# Fitting a minibinder to a DUF2383 protein

How does a small protein hold on to a surface that mixes exposed hydrocarbon with charge? Covering nonpolar groups releases water, but covering a charged group costs hydration that a new partner must repay. That is the problem posed by our target, a DUF2383 domain-containing protein from the Bacteroidota/Chlorobiota group, whose site spans helices and an adjoining loop.

Here is the target: MPNPIKEALLNRGWAGQTLSRSETVDRIDPLIRQHIELNHHYGAAIRHCDDERVVDVLERLQKTARTDVGKLSETVLSCGGTPYNGTDLSPEDFTLKGSLSNLFEELRDLETAFNDALGEELDLEHQMRTRGVLQAIRSNSQDRLDALDALQRRIGDAA

And here is our starting minibinder, 78 residues long: MKVDAILYFKKEDEEEFKKVQEFTFEVENASDFYDSPFIENPDDLFMDLLKNPGKIIVKNSTFDSGNKVRLELKKKED

In silico complex, binder last:
Amino acid sequence: MPNPIKEALLNRGWAGQTLSRSETVDRIDPLIRQHIELNHHYGAAIRHCDDERVVDVLERLQKTARTDVGKLSETVLSCGGTPYNGTDLSPEDFTLKGSLSNLFEELRDLETAFNDALGEELDLEHQMRTRGVLQAIRSNSQDRLDALDALQRRIGDAA
Amino acid sequence: MKVDAILYFKKEDEEEFKKVQEFTFEVENASDFYDSPFIENPDDLFMDLLKNPGKIIVKNSTFDSGNKVRLELKKKED
Repeated sequence: MPNPIKEALLNRGWAGQTLSRSETVDRIDPLIRQHIELNHHYGAAIRHCDDERVVDVLERLQKTARTDVGKLSETVLSCGGTPYNGTDLSPEDFTLKGSLSNLFEELRDLETAFNDALGEELDLEHQMRTRGVLQAIRSNSQDRLDALDALQRRIGDAA
Repeated sequence: MKVDAILYFKKEDEEEFKKVQEFTFEVENASDFYDSPFIENPDDLFMDLLKNPGKIIVKNSTFDSGNKVRLELKKKED
């Protein structure tokens, strides 16, 4: 059993207003699910694309996105939670229909929604370690948005 | 195939891994592993599991914090 004084100190943040470890798990675990679903959409994009240069870019974006899920998962684990693991999702549920252009708009919309969700979490009084993780992941999300914009322009120019 | 998995976690300042989660799930192809942050080579893992029923395959990850994850996977024997 943890020391009650130690437990109280860990649950108090900077000004005694910081989210507890349990509250952190409750807030972060839905972000893990959202990020895993986003990563499935990157996978669907890769499966539907026959342009090797586009695929190479999307695979690099997916790789950083998977690493960021790991950071969120570690946050949940370090708070004593069990992170969502995505085993109830099937890649087949993320099969995309339509043109490559529609695919990129969907990816941008989903990445933007995730970026916005991270922004909302950064308005909360998360522990400093958690804030650092959220800030880093949001920066990576923005980098992916910038890359998707650049990729979409290349495809539009080739059309 | 059905795969049994056990997830262990160890904080950097602790001595022992602790079991966090134990679960069984259906795997039809390597893409079922692509969303896992603890699996670097999903195609290799899928083939290793398929070819070695009952063998425990271990994947280790170390975070920048020094915290560690150990994922033990085994294809269920028929």

Every structure and binding effect we will look at is computed, and none comes from a laboratory measurement. We compare each mutant with the reference, the best design up to that point. All substitutions are in the binder.

## 1. The second strand

The modeled complex suggests that p.Gln21Met/p.Phe25Val greatly loosens binding. In the reference, binder Gln21 rests on target Thr82 and hydrogen-bonds to target Asn85, while binder Phe25 covers target Thr87. Methionine lacks the amide and valine has less reach, but the mutant cannot be placed reliably, so we cannot say which matters.

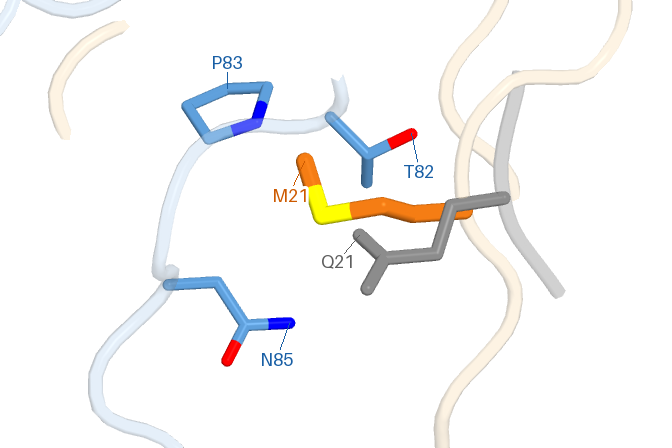
Here is p.Gln21Met near target Thr82, Pro83 and Asn85, with the old side chain gray, the new one orange and target residues blue. The close-ups each come from a single predicted structure, whose polar contacts are dashed; the text counts only contacts that most of the models share.

## 2. Position 34 in the helix

It would seem that p.Tyr34Leu leaves predicted affinity higher. The tyrosine only grazes target Arg66. Leucine lies against it, and the backbones of binder residues 34, 36 and 39 gain hydrogen bonds to it. Perhaps leucine helps this stretch settle around the arginine. This mutant becomes the reference.

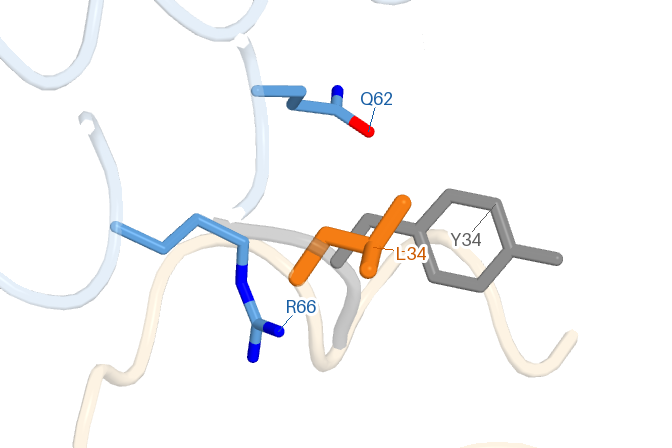
We see p.Tyr34Leu with target Gln62 and Arg66.

## 3. Positions 21 and 25

With p.Gln21Thr/p.Phe25His, the computed hold on the target is tighter. Binder Thr21 stays on target Thr82 but gives up the bond to Asn85, and binder His25 still covers target Thr87. The backbone of binder Phe33 gains a bond to target Arg66, while binder Asp35 loses its packing against target Ile36 and His40. Threonine suits a strand, which may help, though the substitutions cannot be separated. We carry both forward.

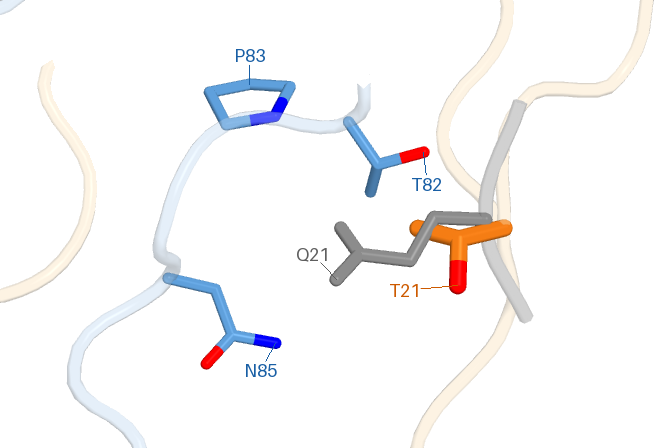
This is p.Gln21Thr beside target Thr82, Pro83 and Asn85.

## 4. The first strand and the helix

The p.Phe9Tyr/p.Ser31Ile/p.Leu34Phe mutant probably binds worse, going by the prediction. Binder Tyr9 keeps the contacts with target Leu77 and Ser78, and binder Ile31 leans on target Arg47 and Pro91, which serine only brushed. Binder Phe34 holds target Arg66 but leaves His40, and binder Phe33 loses its backbone bond. Those losses may outweigh the added packing.

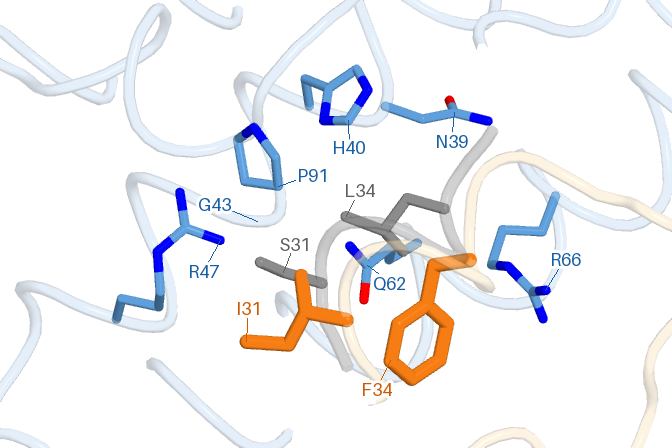
The view shows p.Leu34Phe/p.Ser31Ile among target His40, Arg47, Arg66 and Pro91.

## 5. Position 20

When we examine binding for p.Val20Tyr, the predicted result is a large loss relative to the reference. Binder Val20, on the second strand, sits against target Leu77 and Thr82. With tyrosine, no trustworthy pose emerges. The likely reading is that the ring is too large for this space.

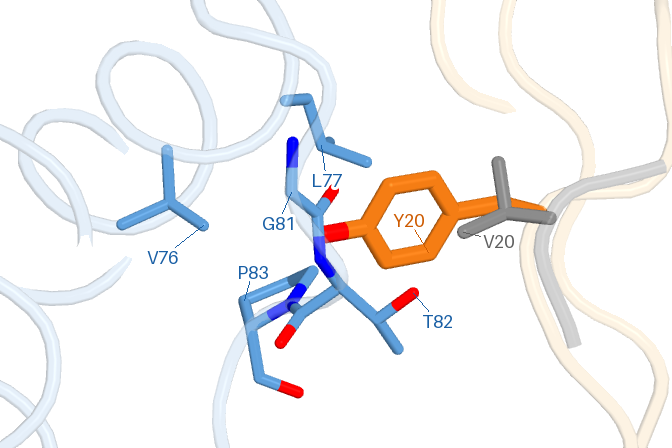
Laid onto the earlier pose, p.Val20Tyr appears near target Leu77, Thr82 and Pro83.

## 6. Position 31 in the helix

The model suggests that p.Ser31Glu leaves binding essentially unchanged. Where serine makes glancing contact, glutamate lies against target Arg47 and Pro91 and forms a salt bridge with the arginine. Meanwhile, binder Phe33 loses its bond to target Arg66. An exposed ion pair may only just repay the water it displaces. We keep serine.

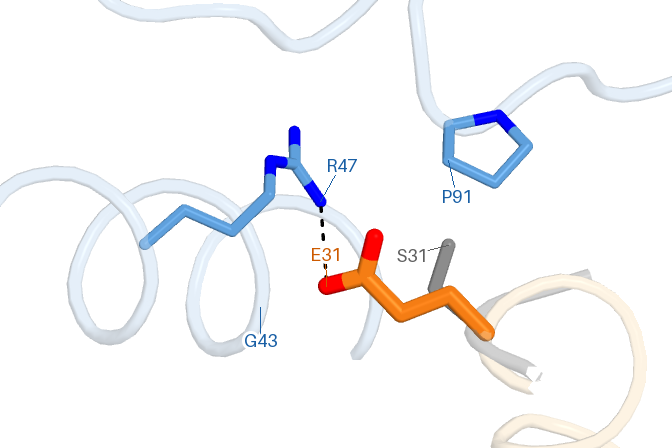
Here p.Ser31Glu is drawn with target Gly43, Arg47 and Pro91.

## 7. The first and third strands

It appears that p.Phe9Leu/p.Phe63Tyr leaves modeled affinity much lower. In the reference, binder Phe9 covers target Leu77 and Ser78, and binder Phe63 covers target Gly70 and Glu74. The mutant has no dependable placement. Removing one ring and adding a hydroxyl to the other could each disturb the fit against this helix.

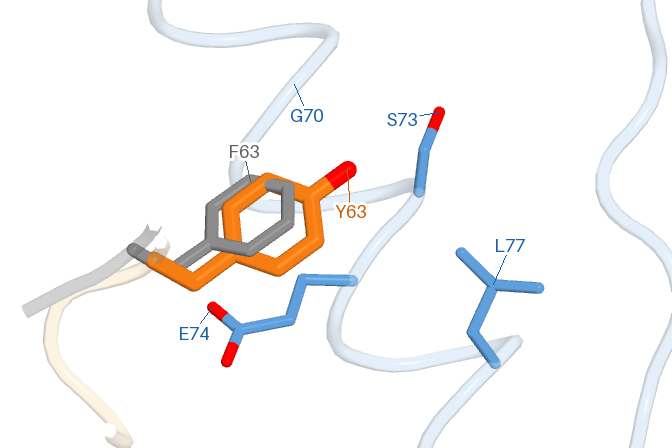
Overlaid on the earlier pose, p.Phe63Tyr is shown with target Gly70, Ser73, Glu74 and Leu77.

## 8. The loops

The change is p.Lys11Arg/p.Asp35Pro/p.Ser36Asn, and the predicted hold is tighter. Binder Arg11, like the lysine, is near the positive target Arg21, but it also lies against target Ser78 and bonds to its backbone. Binder Pro35 trades the aspartate's hydrogen bond to target His40 for packing against target Ile36 and His40, and may stiffen the loop. Binder residues 33 and 36 lose their backbone bonds to target Arg66. No single substitution can take the credit, and all three enter the reference.

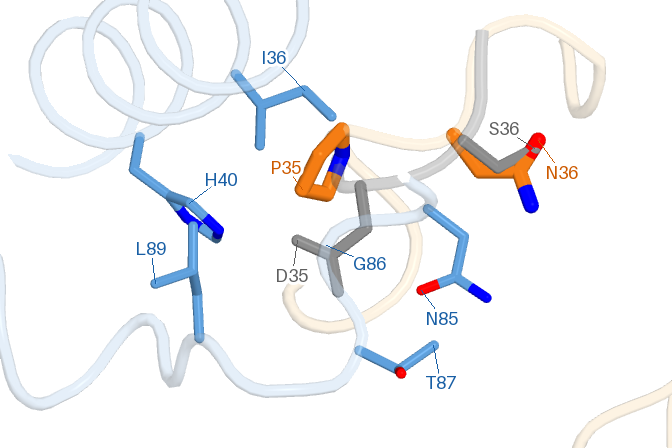
We see p.Asp35Pro/p.Ser36Asn near target Ile36, His40, Asn85 and Thr87.

## 9. The helix and the following loop

The p.Asp32Met/p.Leu34Tyr/p.Glu40Lys mutant is expected to bind about equally well. Binder residue 32 still meets target Pro91, residue 34 keeps its backbone bond to target Arg66, and binder residue 40 still only skims that arginine. Binder Ser65 loses a bond to target Arg129. Leucine is evidently not essential at 34 in this setting, and the reference stands.

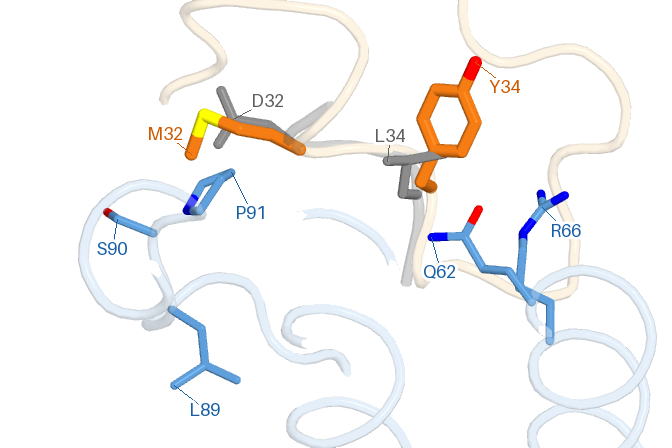
This view places p.Leu34Tyr/p.Asp32Met beside target Gln62, Arg66 and Pro91.

## 10. Positions 9 and 28

For p.Phe9Leu/p.Glu28Asp, the computed result is a loss in binding. Binder Leu9 reaches target Leu77 but no longer Ser78, and binder Leu7 slips off target Pro83. The shorter binder Asp28 withdraws from the like charge of target Glu92, which ought to help. That makes the missing ring the likelier cause.

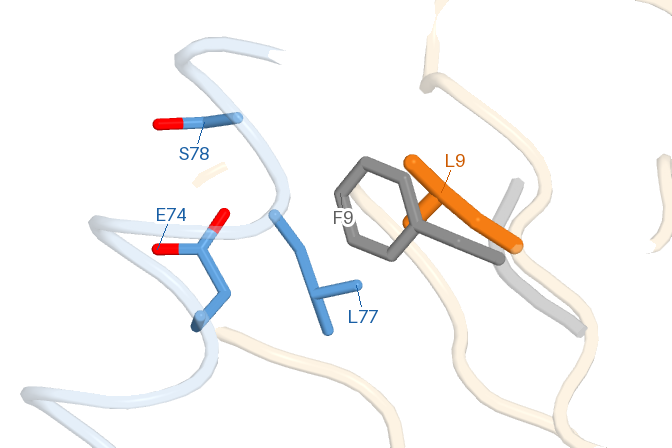
Here is p.Phe9Leu with target Glu74, Leu77 and Ser78.

## 11. Position 37 in the loop

The modeled complex indicates that p.Pro37Gln loosens binding. Binder Pro37 fits against target Val69 and Gly70. Glutamine keeps only the valine contact, although binder Phe38 now meets target Ser73. Glycine leaves a shallow spot on a helix, and a compact, rigid ring plausibly fills it better than a flexible amide.

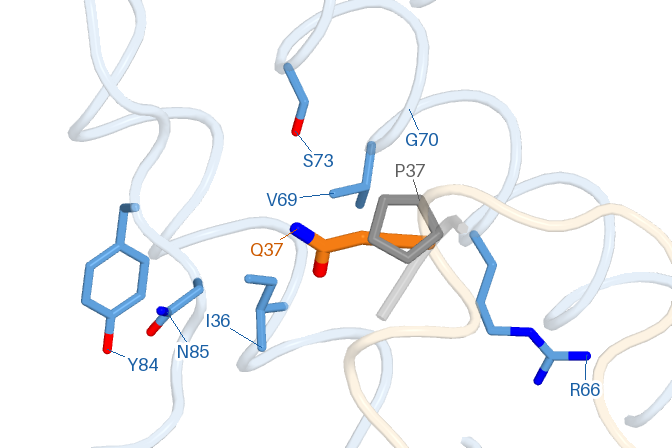
We see p.Pro37Gln near target Arg66, Val69, Gly70 and Ser73.

## 12. Positions 31, 36 and 63

It would seem that p.Ser31Ile/p.Asn36Glu/p.Phe63Tyr leaves predicted affinity far lower. Binder residue 31 loses target Pro91, binder Glu36 gains a salt bridge with target Arg66, and binder Tyr63 stays on target Glu74. These contacts hardly explain so large a drop. Tyr63 and Ile31 have each appeared in an earlier weakened mutant, but neither is tested alone.

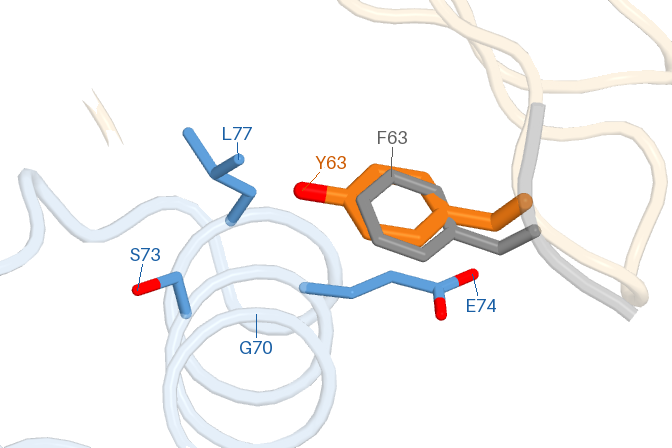
This is p.Phe63Tyr alongside target Gly70, Ser73, Glu74 and Leu77.

## 13. Positions 7, 11 and 38

With p.Leu7Phe/p.Arg11Ser/p.Phe38Leu, the modeled hold is looser. Binder residue 7, on the first strand, shifts from target Pro83 to Leu77. Binder Ser11 loses the arginine's grip on target Ser78, and binder Leu38 loses a faint contact with target Ser73. Serine is probably too short to stand in for arginine, though all three may contribute.

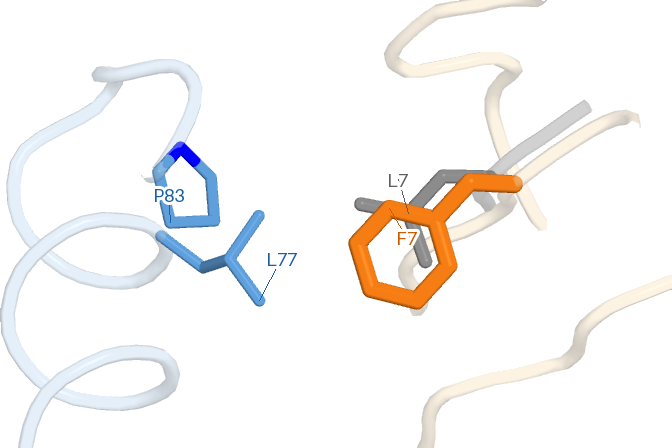
Here p.Leu7Phe is shown with target Leu77 and Pro83.

## 14. Positions 11 and 69

The p.Arg11Gln/p.Val69Lys mutant binds much worse, the prediction says. Binder Gln11 only brushes target Ser78, without the backbone bond. On the fourth strand, binder Lys69 loses the valine's light touch on target Leu77. Contacts with target Pro91 vanish and others appear near Asn85, suggesting that the binder shifts. Escaping the charge of target Arg21 does not compensate.

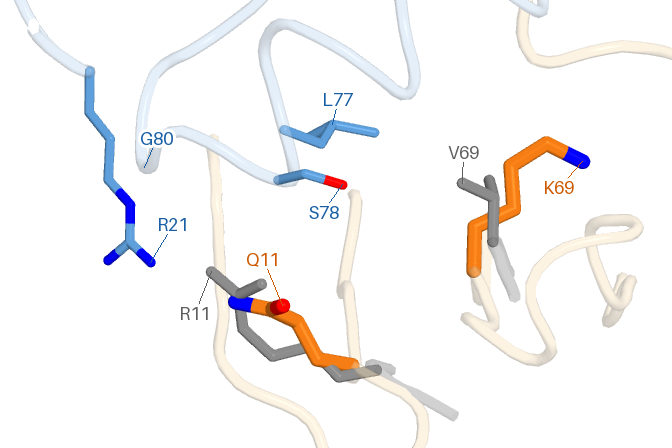
The view shows p.Arg11Gln/p.Val69Lys near target Arg21, Leu77 and Ser78.

## 15. Position 20 again

For p.Val20Asn, predicted binding is at parity with the reference. Binder Asn20 keeps the contacts with target Leu77 and Thr82, adding hydrogen bonds to Thr82 and the backbone of target Gly81. These may simply offset the cost of dehydrating an amide. Recalling tyrosine, we infer that size matters more than polarity here. Valine stays.

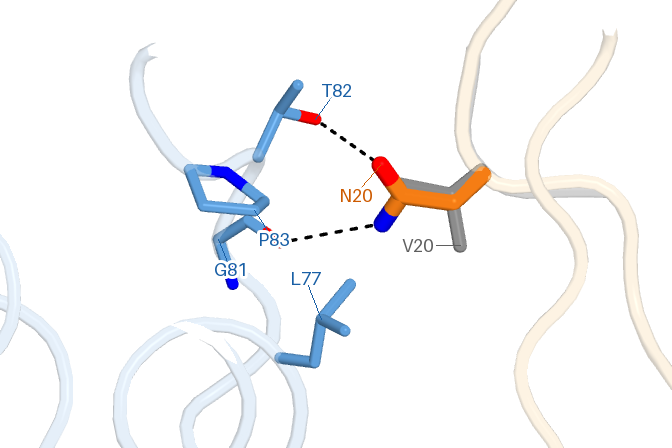
We see p.Val20Asn among target Leu77, Gly81, Thr82 and Pro83.

## 16. The first and second strands

The model suggests that p.Leu7Pro/p.Phe23Tyr makes little difference to binding. Binder Pro7 lets go of target Pro83, while binder Tyr23 covers target Thr87 as phenylalanine does. The Pro83 contact looks dispensable, unless the hydroxyl makes up for it. Neither substitution is kept.

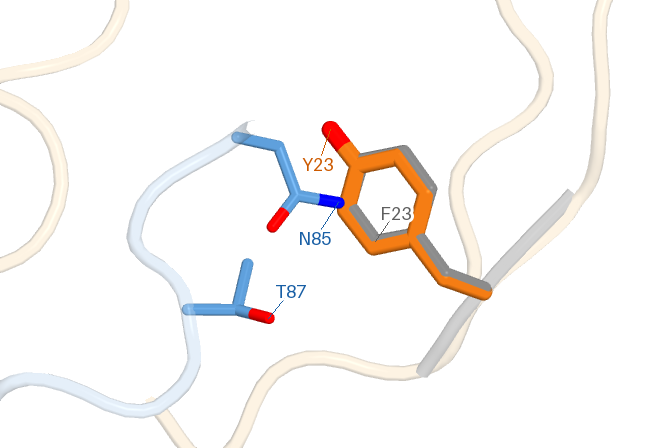
Here is p.Phe23Tyr beside target Asn85 and Thr87.

## 17. Positions 9, 39 and 69

It appears that p.Phe9Trp/p.Ile39Leu/p.Val69Glu leaves computed affinity far lower. Binder Trp9 spreads beyond target Leu77 and Ser78 to Glu74, and binder Glu69 presses on target Leu77. Binder residue 39 loses its backbone bond to target Arg66, as Ser65 loses its bond to target Arg129. Those losses, a bulkier ring or a charge against leucine could each be responsible.

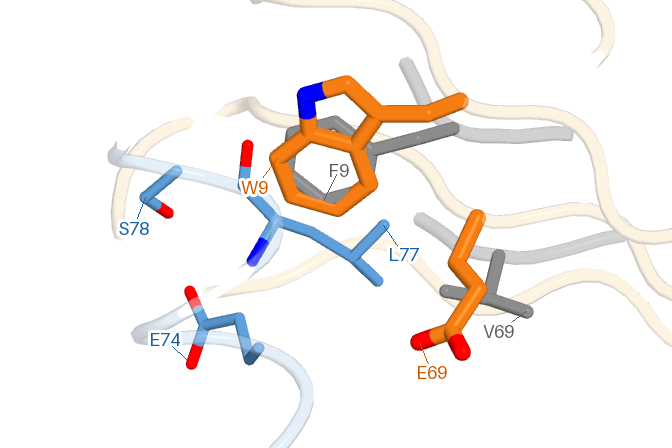
This view shows p.Phe9Trp/p.Val69Glu with target Glu74, Leu77 and Ser78.

## 18. Positions 2 and 25

With p.Lys2Ile/p.His25Gln, the predicted hold is neither tighter nor looser. Binder residue 2, on the first strand, has no lasting target contact in either form. Binder Gln25 rests on target Thr87 as histidine does, so a ring seems unnecessary there. The reference is unchanged.

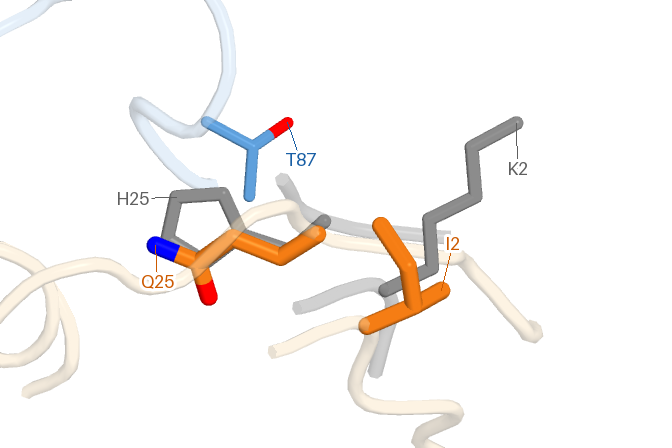
We see p.His25Gln/p.Lys2Ile, with target Thr87 drawn.

## What this target asks of a binder

The best design is mutant 8, carrying p.Lys11Arg/p.Gln21Thr/p.Phe25His/p.Tyr34Leu/p.Asp35Pro/p.Ser36Asn. It is predicted to bind far better than the start, with a confidently modeled interface.

Its sequence is: MKVDAILYFKREDEEEFKKVTEFTHEVENASDFLPNPFIENPDDLFMDLLKNPGKIIVKNSTFDSGNKVRLELKKKED

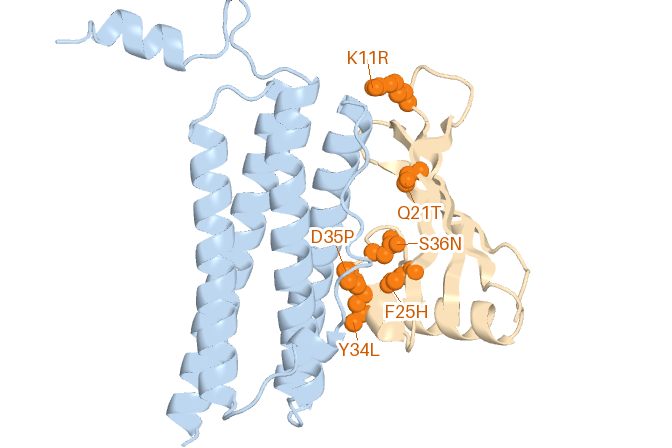
The whole final complex has the target in pale blue, the binder in pale orange and the side chains that differ from the start as orange spheres.

Around target Leu77 and Ser78, the predictions favor phenylalanine at binder position 9, a long hydrogen-bond donor such as arginine at 11, and a small side chain at 20. Target Glu74 is met by binder Phe63 and by hydrogen bonds from binder Ser65 and Asn67, the latter two never varied.

At target Arg66, they favor backbone hydrogen bonds from binder residues 34 and 39. Between these, binder Pro35 covers target Ile36 and His40, and binder Pro37 covers target Val69 and Gly70. Along the target's loop, binder Thr21 meets Thr82, while positions 23 and 25 meet Thr87 and appear to tolerate polar groups.

The predictions argue against a large ring at binder position 20 and against trading Pro37 for glutamine. Less certainly, since these substitutions come in groups, they disfavor replacing Phe9, shortening Arg11, putting tyrosine at 63 or putting a charge at binder position 69. Neither added salt bridge comes with a predicted gain, so the computed preference is for close fit and well-placed backbone bonds.